Target, an MmcQ/YjbR family DNA-binding protein from Bacteroidales (possibly one domain of it): MDIEALRDYCLSKGLATECFPFDETTLVFKVGSKMFAWVDLENPEWVILKSDPDEAIDLRDRYADILPAYHMNKKHWIQVRLEGGVPARVLKELVDCSYRLVIAKMTRKERMSLFPDGKYF

Starting design, a 73-residue minibinder: GMTIEELRAKYEKVKAEIEAGKKGYLSKDVEKKYKDLIKELKEALEEDDDYDLPIYLYYFTLHKAFKKAKAAQ

Modelled complex:
Amino acid sequence: MDIEALRDYCLSKGLATECFPFDETTLVFKVGSKMFAWVDLENPEWVILKSDPDEAIDLRDRYADILPAYHMNKKHWIQVRLEGGVPARVLKELVDCSYRLVIAKMTRKERMSLFPDGKYF
Amino acid sequence: GMTIEELRAKYEKVKAEIEAGKKGYLSKDVEKKYKDLIKELKEALEEDDDYDLPIYLYYFTLHKAFKKAKAAQ
Repeated sequence: MDIEALRDYCLSKGLATECFPFDETTLVFKVGSKMFAWVDLENPEWVILKSDPDEAIDLRDRYADILPAYHMNKKHWIQVRLEGGVPARVLKELVDCSYRLVIAKMTRKERMSLFPDGKYF
Repeated sequence: GMTIEELRAKYEKVKAEIEAGKKGYLSKDVEKKYKDLIKELKEALEEDDDYDLPIYLYYFTLHKAFKKAKAAQ
């Protein structure tokens, strides 16, 4: 799965947008105020995603192309190599998980503002 | 501790000072501000599992701006 396919998939998520909020090379995918994926365009072979800590341990054991996020000594963030050994369906599932995790961290007020029907995917 | 809005404001100021020095000189004052802010950002990242991606990206992009400015000297 290449970077264009990743971008298209991230933007297919409900209310997802892309932006460069820090500099010209830091591409960020957001839902509301929350960032759920990003790519350093100076190292575009990696996407950084939020992950459940226990699932992240299992994922890193299964896939050589899934690592702890660079400079983030946090148990919640992984980096996944694009166009590597991670199947496209798995990468899409990881994007979905990251998207849901950041929505779960929103206040109820923000979540209801974005998703008045209570539906988000 | 500092709020994320306070960290962002400090980040924007220090990053602008680093980038303003691009034509051959980072002052010792700017280097100190950079090092102090990097320490604050690292401490914020270590204190809570609930910190969002923004704090990491302040750290990452500030570090990248500083390295680019140093390489230009």

The site on the target combines a nonpolar patch (F22, M35, W38, M72, W77), acidic residues (D23, D40, E42) and several lysines (K34, K50, K75, K105). The binder meets it mainly with helix 3 and the loop before it, while helix 1 reaches the loop carrying target F22. All structures and outcomes here are computed, and none is confirmed by experiment.

The first step, Y to I at position 11, ranks lower than the starting design. Binder Y11 in helix 1 rests against target F22, but with isoleucine the model cannot place the binder reliably. A shorter, branched side chain may be a poor substitute for contact between two rings.

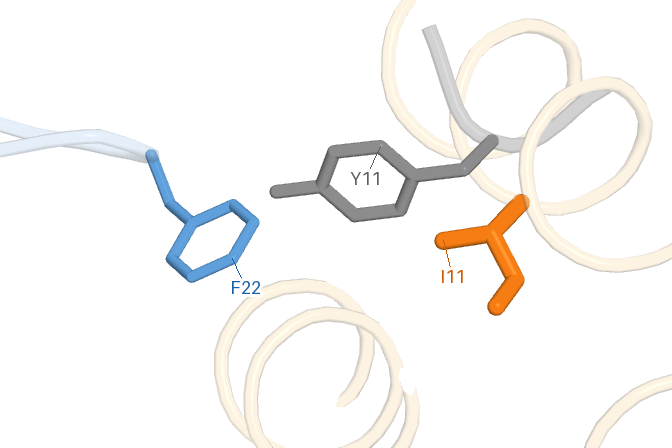
Y to I at position 11 near target F22, with the old side chain gray, the new one orange and target residues blue. Dashes in these pictures mark polar contacts in a single prediction; the discussion ignores those that don't recur across predictions.

With K to R at position 68, computed binding is essentially unchanged. Either side chain reaches from helix 3 to form a salt bridge with target E42. The starting design remains the current lead.

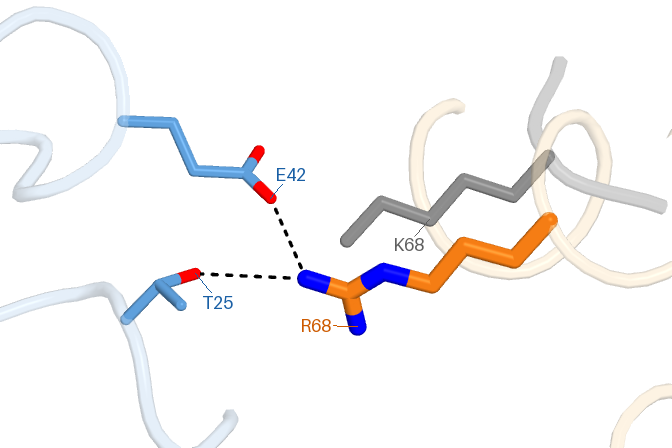
K to R at position 68, with target T25 and E42.

Next, Y to W at position 11 together with K to R at position 64 is predicted to bind better. Binder W11 keeps the contact with target F22. In helix 3, R64 retains the lysine's salt bridges to target D23, D40 and E42 and its hydrogen bond to T25, adds a hydrogen bond to T26 and lies against E42. Binder Y59 loses touch with target H71. Arginine's broad charged group plausibly suits this cluster of acceptors, though neither mutation can be credited alone. The pair is carried into the current lead.

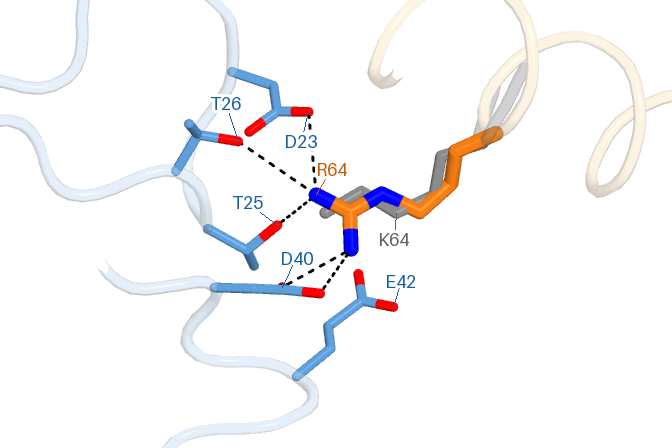
K to R at position 64, with target D23, T25, T26, D40 and E42.

Combining W to Y at position 11 with R to Y at position 64 ranks far lower. No dependable binding arrangement emerges. The starting design also has Y11, so suspicion falls on the loss of positive charge at 64.

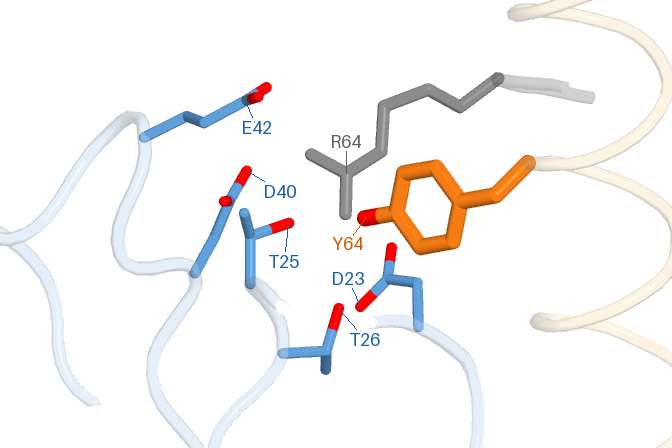
R to Y at position 64, with target D23, T25, T26, D40 and E42.

R to F at position 64 is strongly disfavored by the calculation, and the binder's placement is uncertain. Phenylalanine can replace neither arginine's salt bridges nor its hydrogen bonds, which probably leaves the target's acidic cluster without a partner.

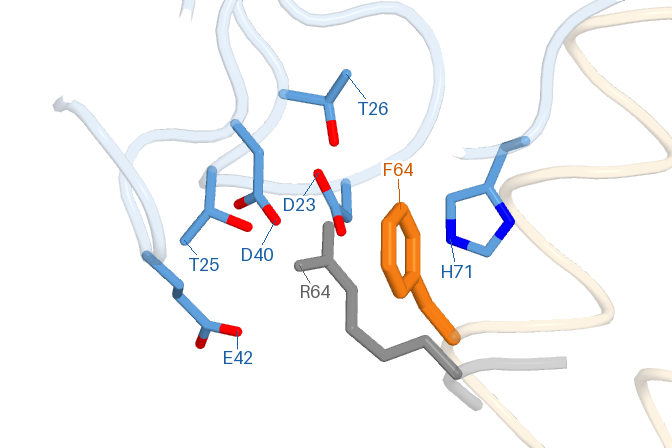
R to F at position 64, with target D23, D40, E42 and their neighbors.

For W to F at position 11 plus L to F at position 57, computed binding goes down sharply. In the current lead both residues touch target F22, and L57 in helix 3 also meets target W38. The variant has no trustworthy docked structure, so a smaller ring at 11, crowding at 57 or both could be responsible.

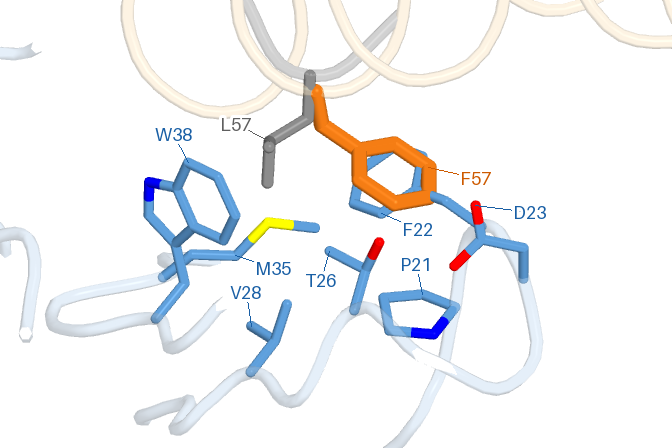
L to F at position 57, overlaid on the earlier pose, with target F22, T26, M35 and W38.

Pairing L to M at position 53 with R to N at position 64 ranks lower. Binder M53 in helix 3 keeps target W38 and W77 and trades M35 for M72, while the short, neutral N64 makes no lasting contact. Binder L45 and Y51 gain backbone hydrogen bonds to target K74 and K50, respectively, and binder D50 loses its salt bridge to target K105. Losing the whole network at 64 seems the likelier cost.

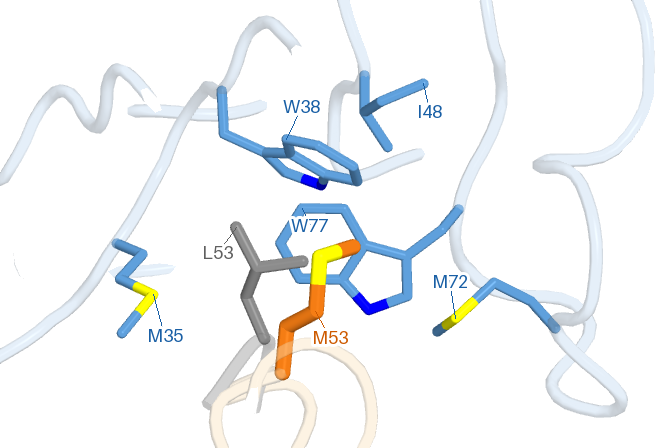
L to M at position 53, with target M35, W38, M72 and W77.

A step with K to E at position 15 and R to E at position 64 is predicted to bind much worse. In the current lead, K15 in helix 1 donates a hydrogen bond to the backbone of target F22, which glutamate cannot do. E64 would also face three like charges. Either could explain why the model finds no convincing complex.

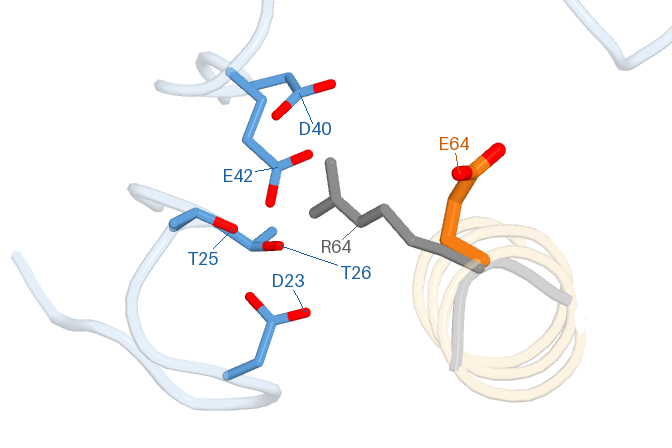
R to E at position 64, overlaid on the earlier pose, with target D23, D40 and E42.

On its own, R to Y at position 64 ranks far lower, again without a reliable placement. This mutation is therefore damaging even with W11 in place. A hydroxyl on a ring appears unable to stand in for a positive charge beside the target's acids.

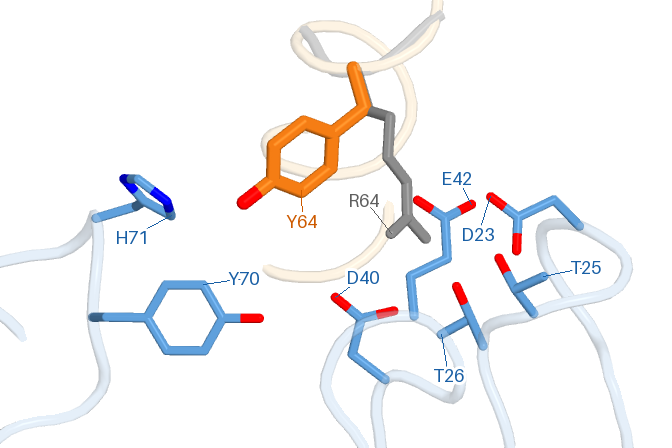
R to Y at position 64, overlaid on the earlier pose, with target D23, D40, E42 and Y70.

Computed binding falls steeply with L to W at position 57. Leucine fits against target F22 and W38, whereas the tryptophan variant does not settle into a credible complex. Together with the earlier phenylalanine variant, this suggests too little room for a ring.

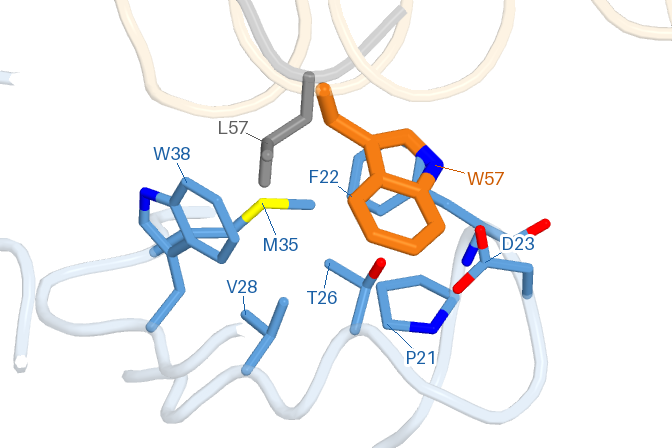
L to W at position 57, overlaid on the earlier pose, with target F22, M35 and W38.

L to M at position 53 alone ranks level with the current lead and is not kept. The flexible methionine preserves leucine's contacts with target M35, W38 and W77 and adds M72. Binder L45 gains a backbone hydrogen bond to target K74, while binder D52 loses its salt bridge to target K34. This points to N64 as the liability in the earlier pair.

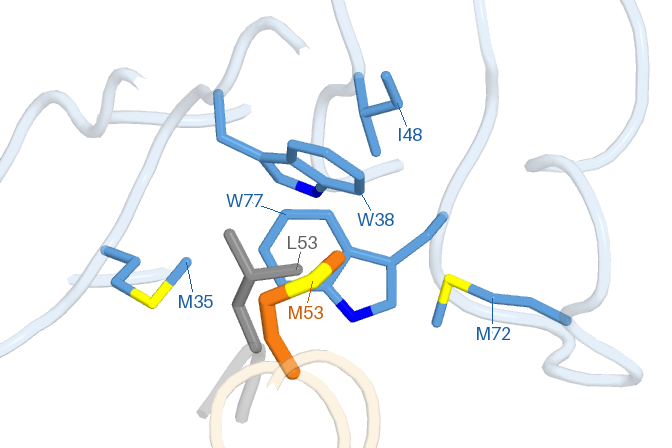
L to M at position 53, with target M35, W38, M72 and W77.

The calculation strongly favors K to S at position 68. Serine gives up the salt bridge to target E42 and finds no steady partner, and the binder shifts. Binder R8 now hydrogen-bonds to the backbone of target P21, and binder D52 touches and hydrogen-bonds to target S33, while binder L53 leaves target M35, W38 and W77. Dropping the long side chain may let the binder reseat, but the contacts do not clearly explain so large a gain. S68 joins the current lead.

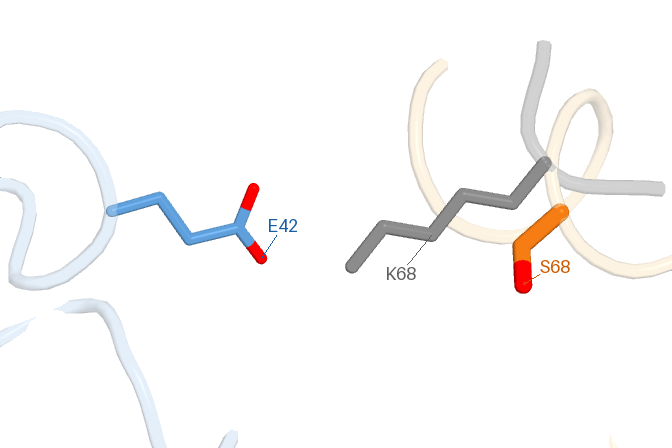
K to S at position 68, with target E42.

D to E at position 52 with R to S at position 64 is predicted to bind far worse, and its position on the target is unresolved. In the current lead, loop residue D52 engages target S33, K34 and the M35 backbone. A longer acid might disturb that fit, but the loss of R64 could be enough by itself.

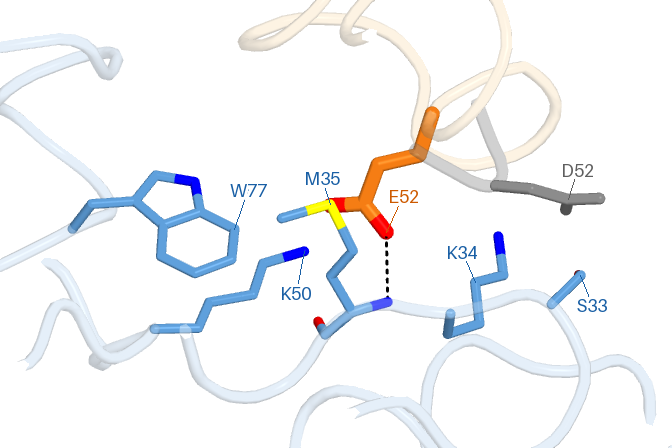
D to E at position 52, with target S33, K34 and M35.

Making D to A at position 50 and Y to F at position 51 ranks much lower, with no reliable complex. These loop residues only graze the target in the current lead, both at K34 and binder D50 also at K50 and K105, so direct contacts explain little. Removing an acid near lysines or altering the loop's shape may matter.

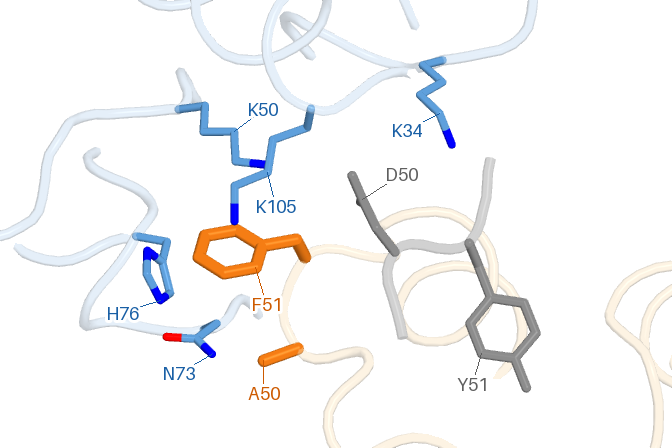
D to A at position 50 and Y to F at position 51, overlaid on the earlier pose, with target K34, K50 and K105.

Computed binding drops a long way with Y to F at position 58. This helix 3 ring still meets target F22, but the binder moves. Binder K15 loses its hydrogen bond to the F22 backbone and binder D52 leaves target S33, while the binder's loop gains contacts with target K50, H76 and W77. The hydroxyl has no evident target partner, so its role may be indirect.

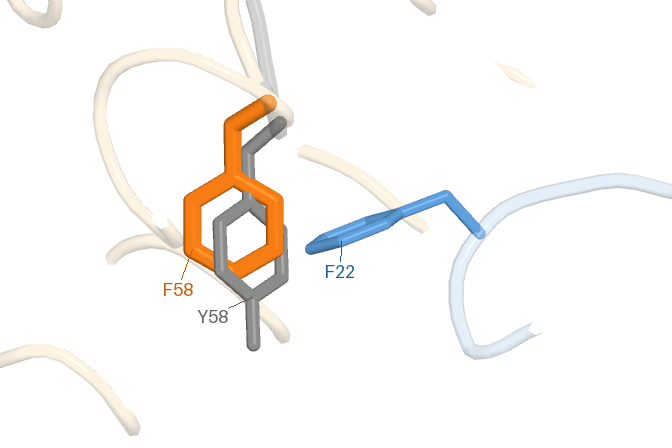
Y to F at position 58, with target F22.

P to E at position 54 ranks higher and is carried forward. Near the start of helix 3, proline touches target M35 and M72, while glutamate keeps only M35. The binder shifts, restoring the contacts of its L53 with target M35, W38 and W77 and giving up those of R8 with target P21 and D52 with target S33. E54 forms no salt bridge, so the benefit may come from a less constrained backbone that reseats L53.

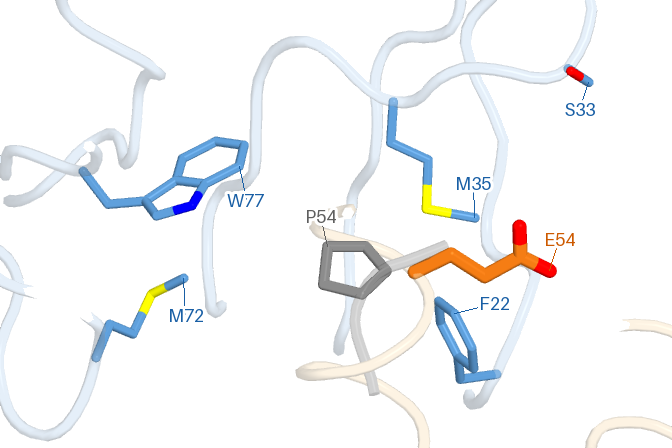
P to E at position 54, with target M35, M72 and W77.

Y to W at position 51 is disfavored by the calculation. In the current lead, this tyrosine lies against target N73 and W77 and hydrogen-bonds to the N73 backbone. Tryptophan touches target M72 and K74 instead, and its extra surface apparently does not repay the lost bond.

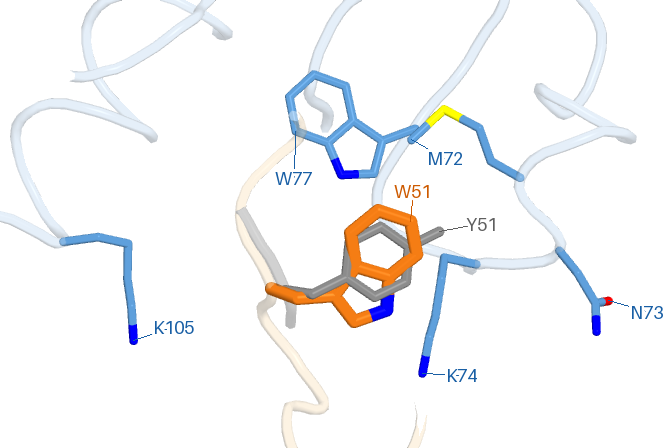
Y to W at position 51, with target M72, N73, K74 and W77.

With L to F at position 53, the design is predicted to bind much worse. The ring keeps leucine's partners and also reaches target F36, I48, L49 and K50. Neighboring contacts rearrange, with binder T61 leaving target T26 and binder L57 gaining target M35. The added contacts may reflect crowding more than a good fit.

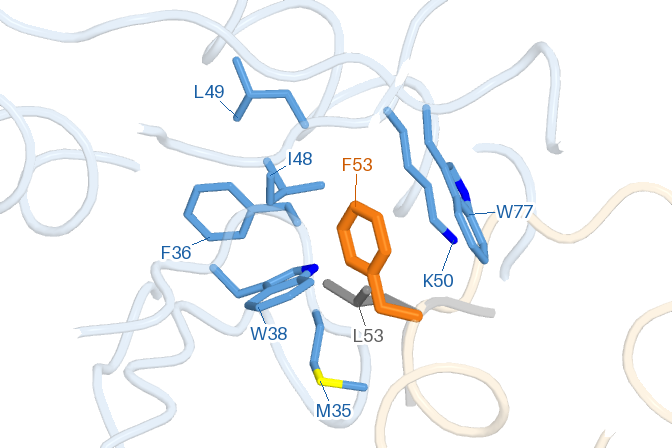
L to F at position 53, with target M35, F36, W38, I48, L49, K50 and W77.

L to N at position 53 ranks far lower. Asparagine touches target M72 and W77 and hydrogen-bonds to W77, but loses M35 and W38. Binder Y56 also leaves target W38, and binder F60 leaves target D40. One hydrogen bond probably cannot pay for a polar amide in this nonpolar pocket.

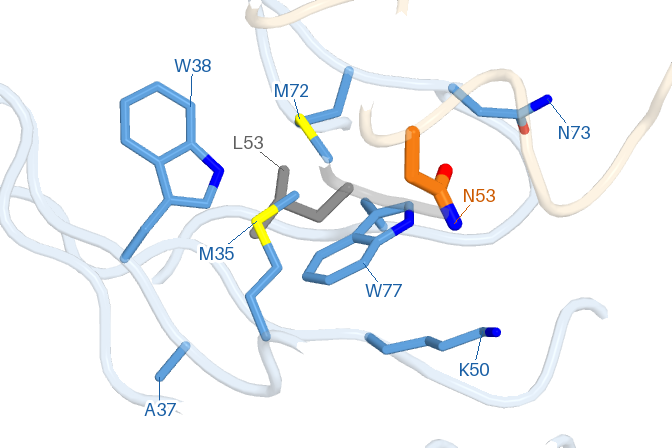
L to N at position 53, with target M35, W38, M72 and W77.

The best design overall carries Y to W at position 11, P to E at position 54, K to R at position 64 and K to S at position 68. It ranks far higher than the start, and its interface is predicted with confidence.

Final design: GMTIEELRAKWEKVKAEIEAGKKGYLSKDVEKKYKDLIKELKEALEEDDDYDLEIYLYYFTLHRAFKSAKAAQ

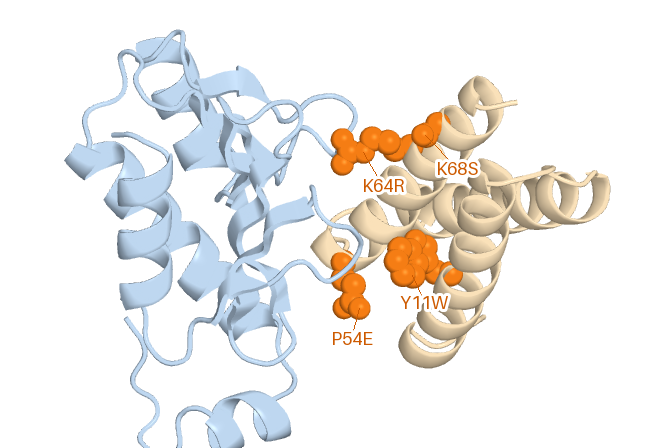
The final complex, with the target pale blue, the binder pale orange and side chains that differ from the start as orange spheres.

For this target, the predictions favor a nonpolar face on helix 3 with a positive charge beside it. Binder position 64 does best with arginine facing target D40 and E42, and every variant with a neutral or acidic residue there ranks lower. Position 53 suits leucine or methionine against target M35, W38 and W77, and position 57 suits leucine between target F22 and W38. Rings at either position, or asparagine at 53, are best avoided. Binder Y56, F60 and T61 complete this face, although they are not varied here.

Around target F22, the calculation favors tryptophan or tyrosine at binder position 11 and tyrosine at 58, with K15 bonding to the target backbone. In the binder's loop, D49, D50 and D52 pair with target lysines, and tyrosine is preferred at 51. Serine at 68 and glutamate at 54 are favored even though each makes fewer direct contacts than the residue it replaces, so how the whole binder sits appears to matter more than adding contacts.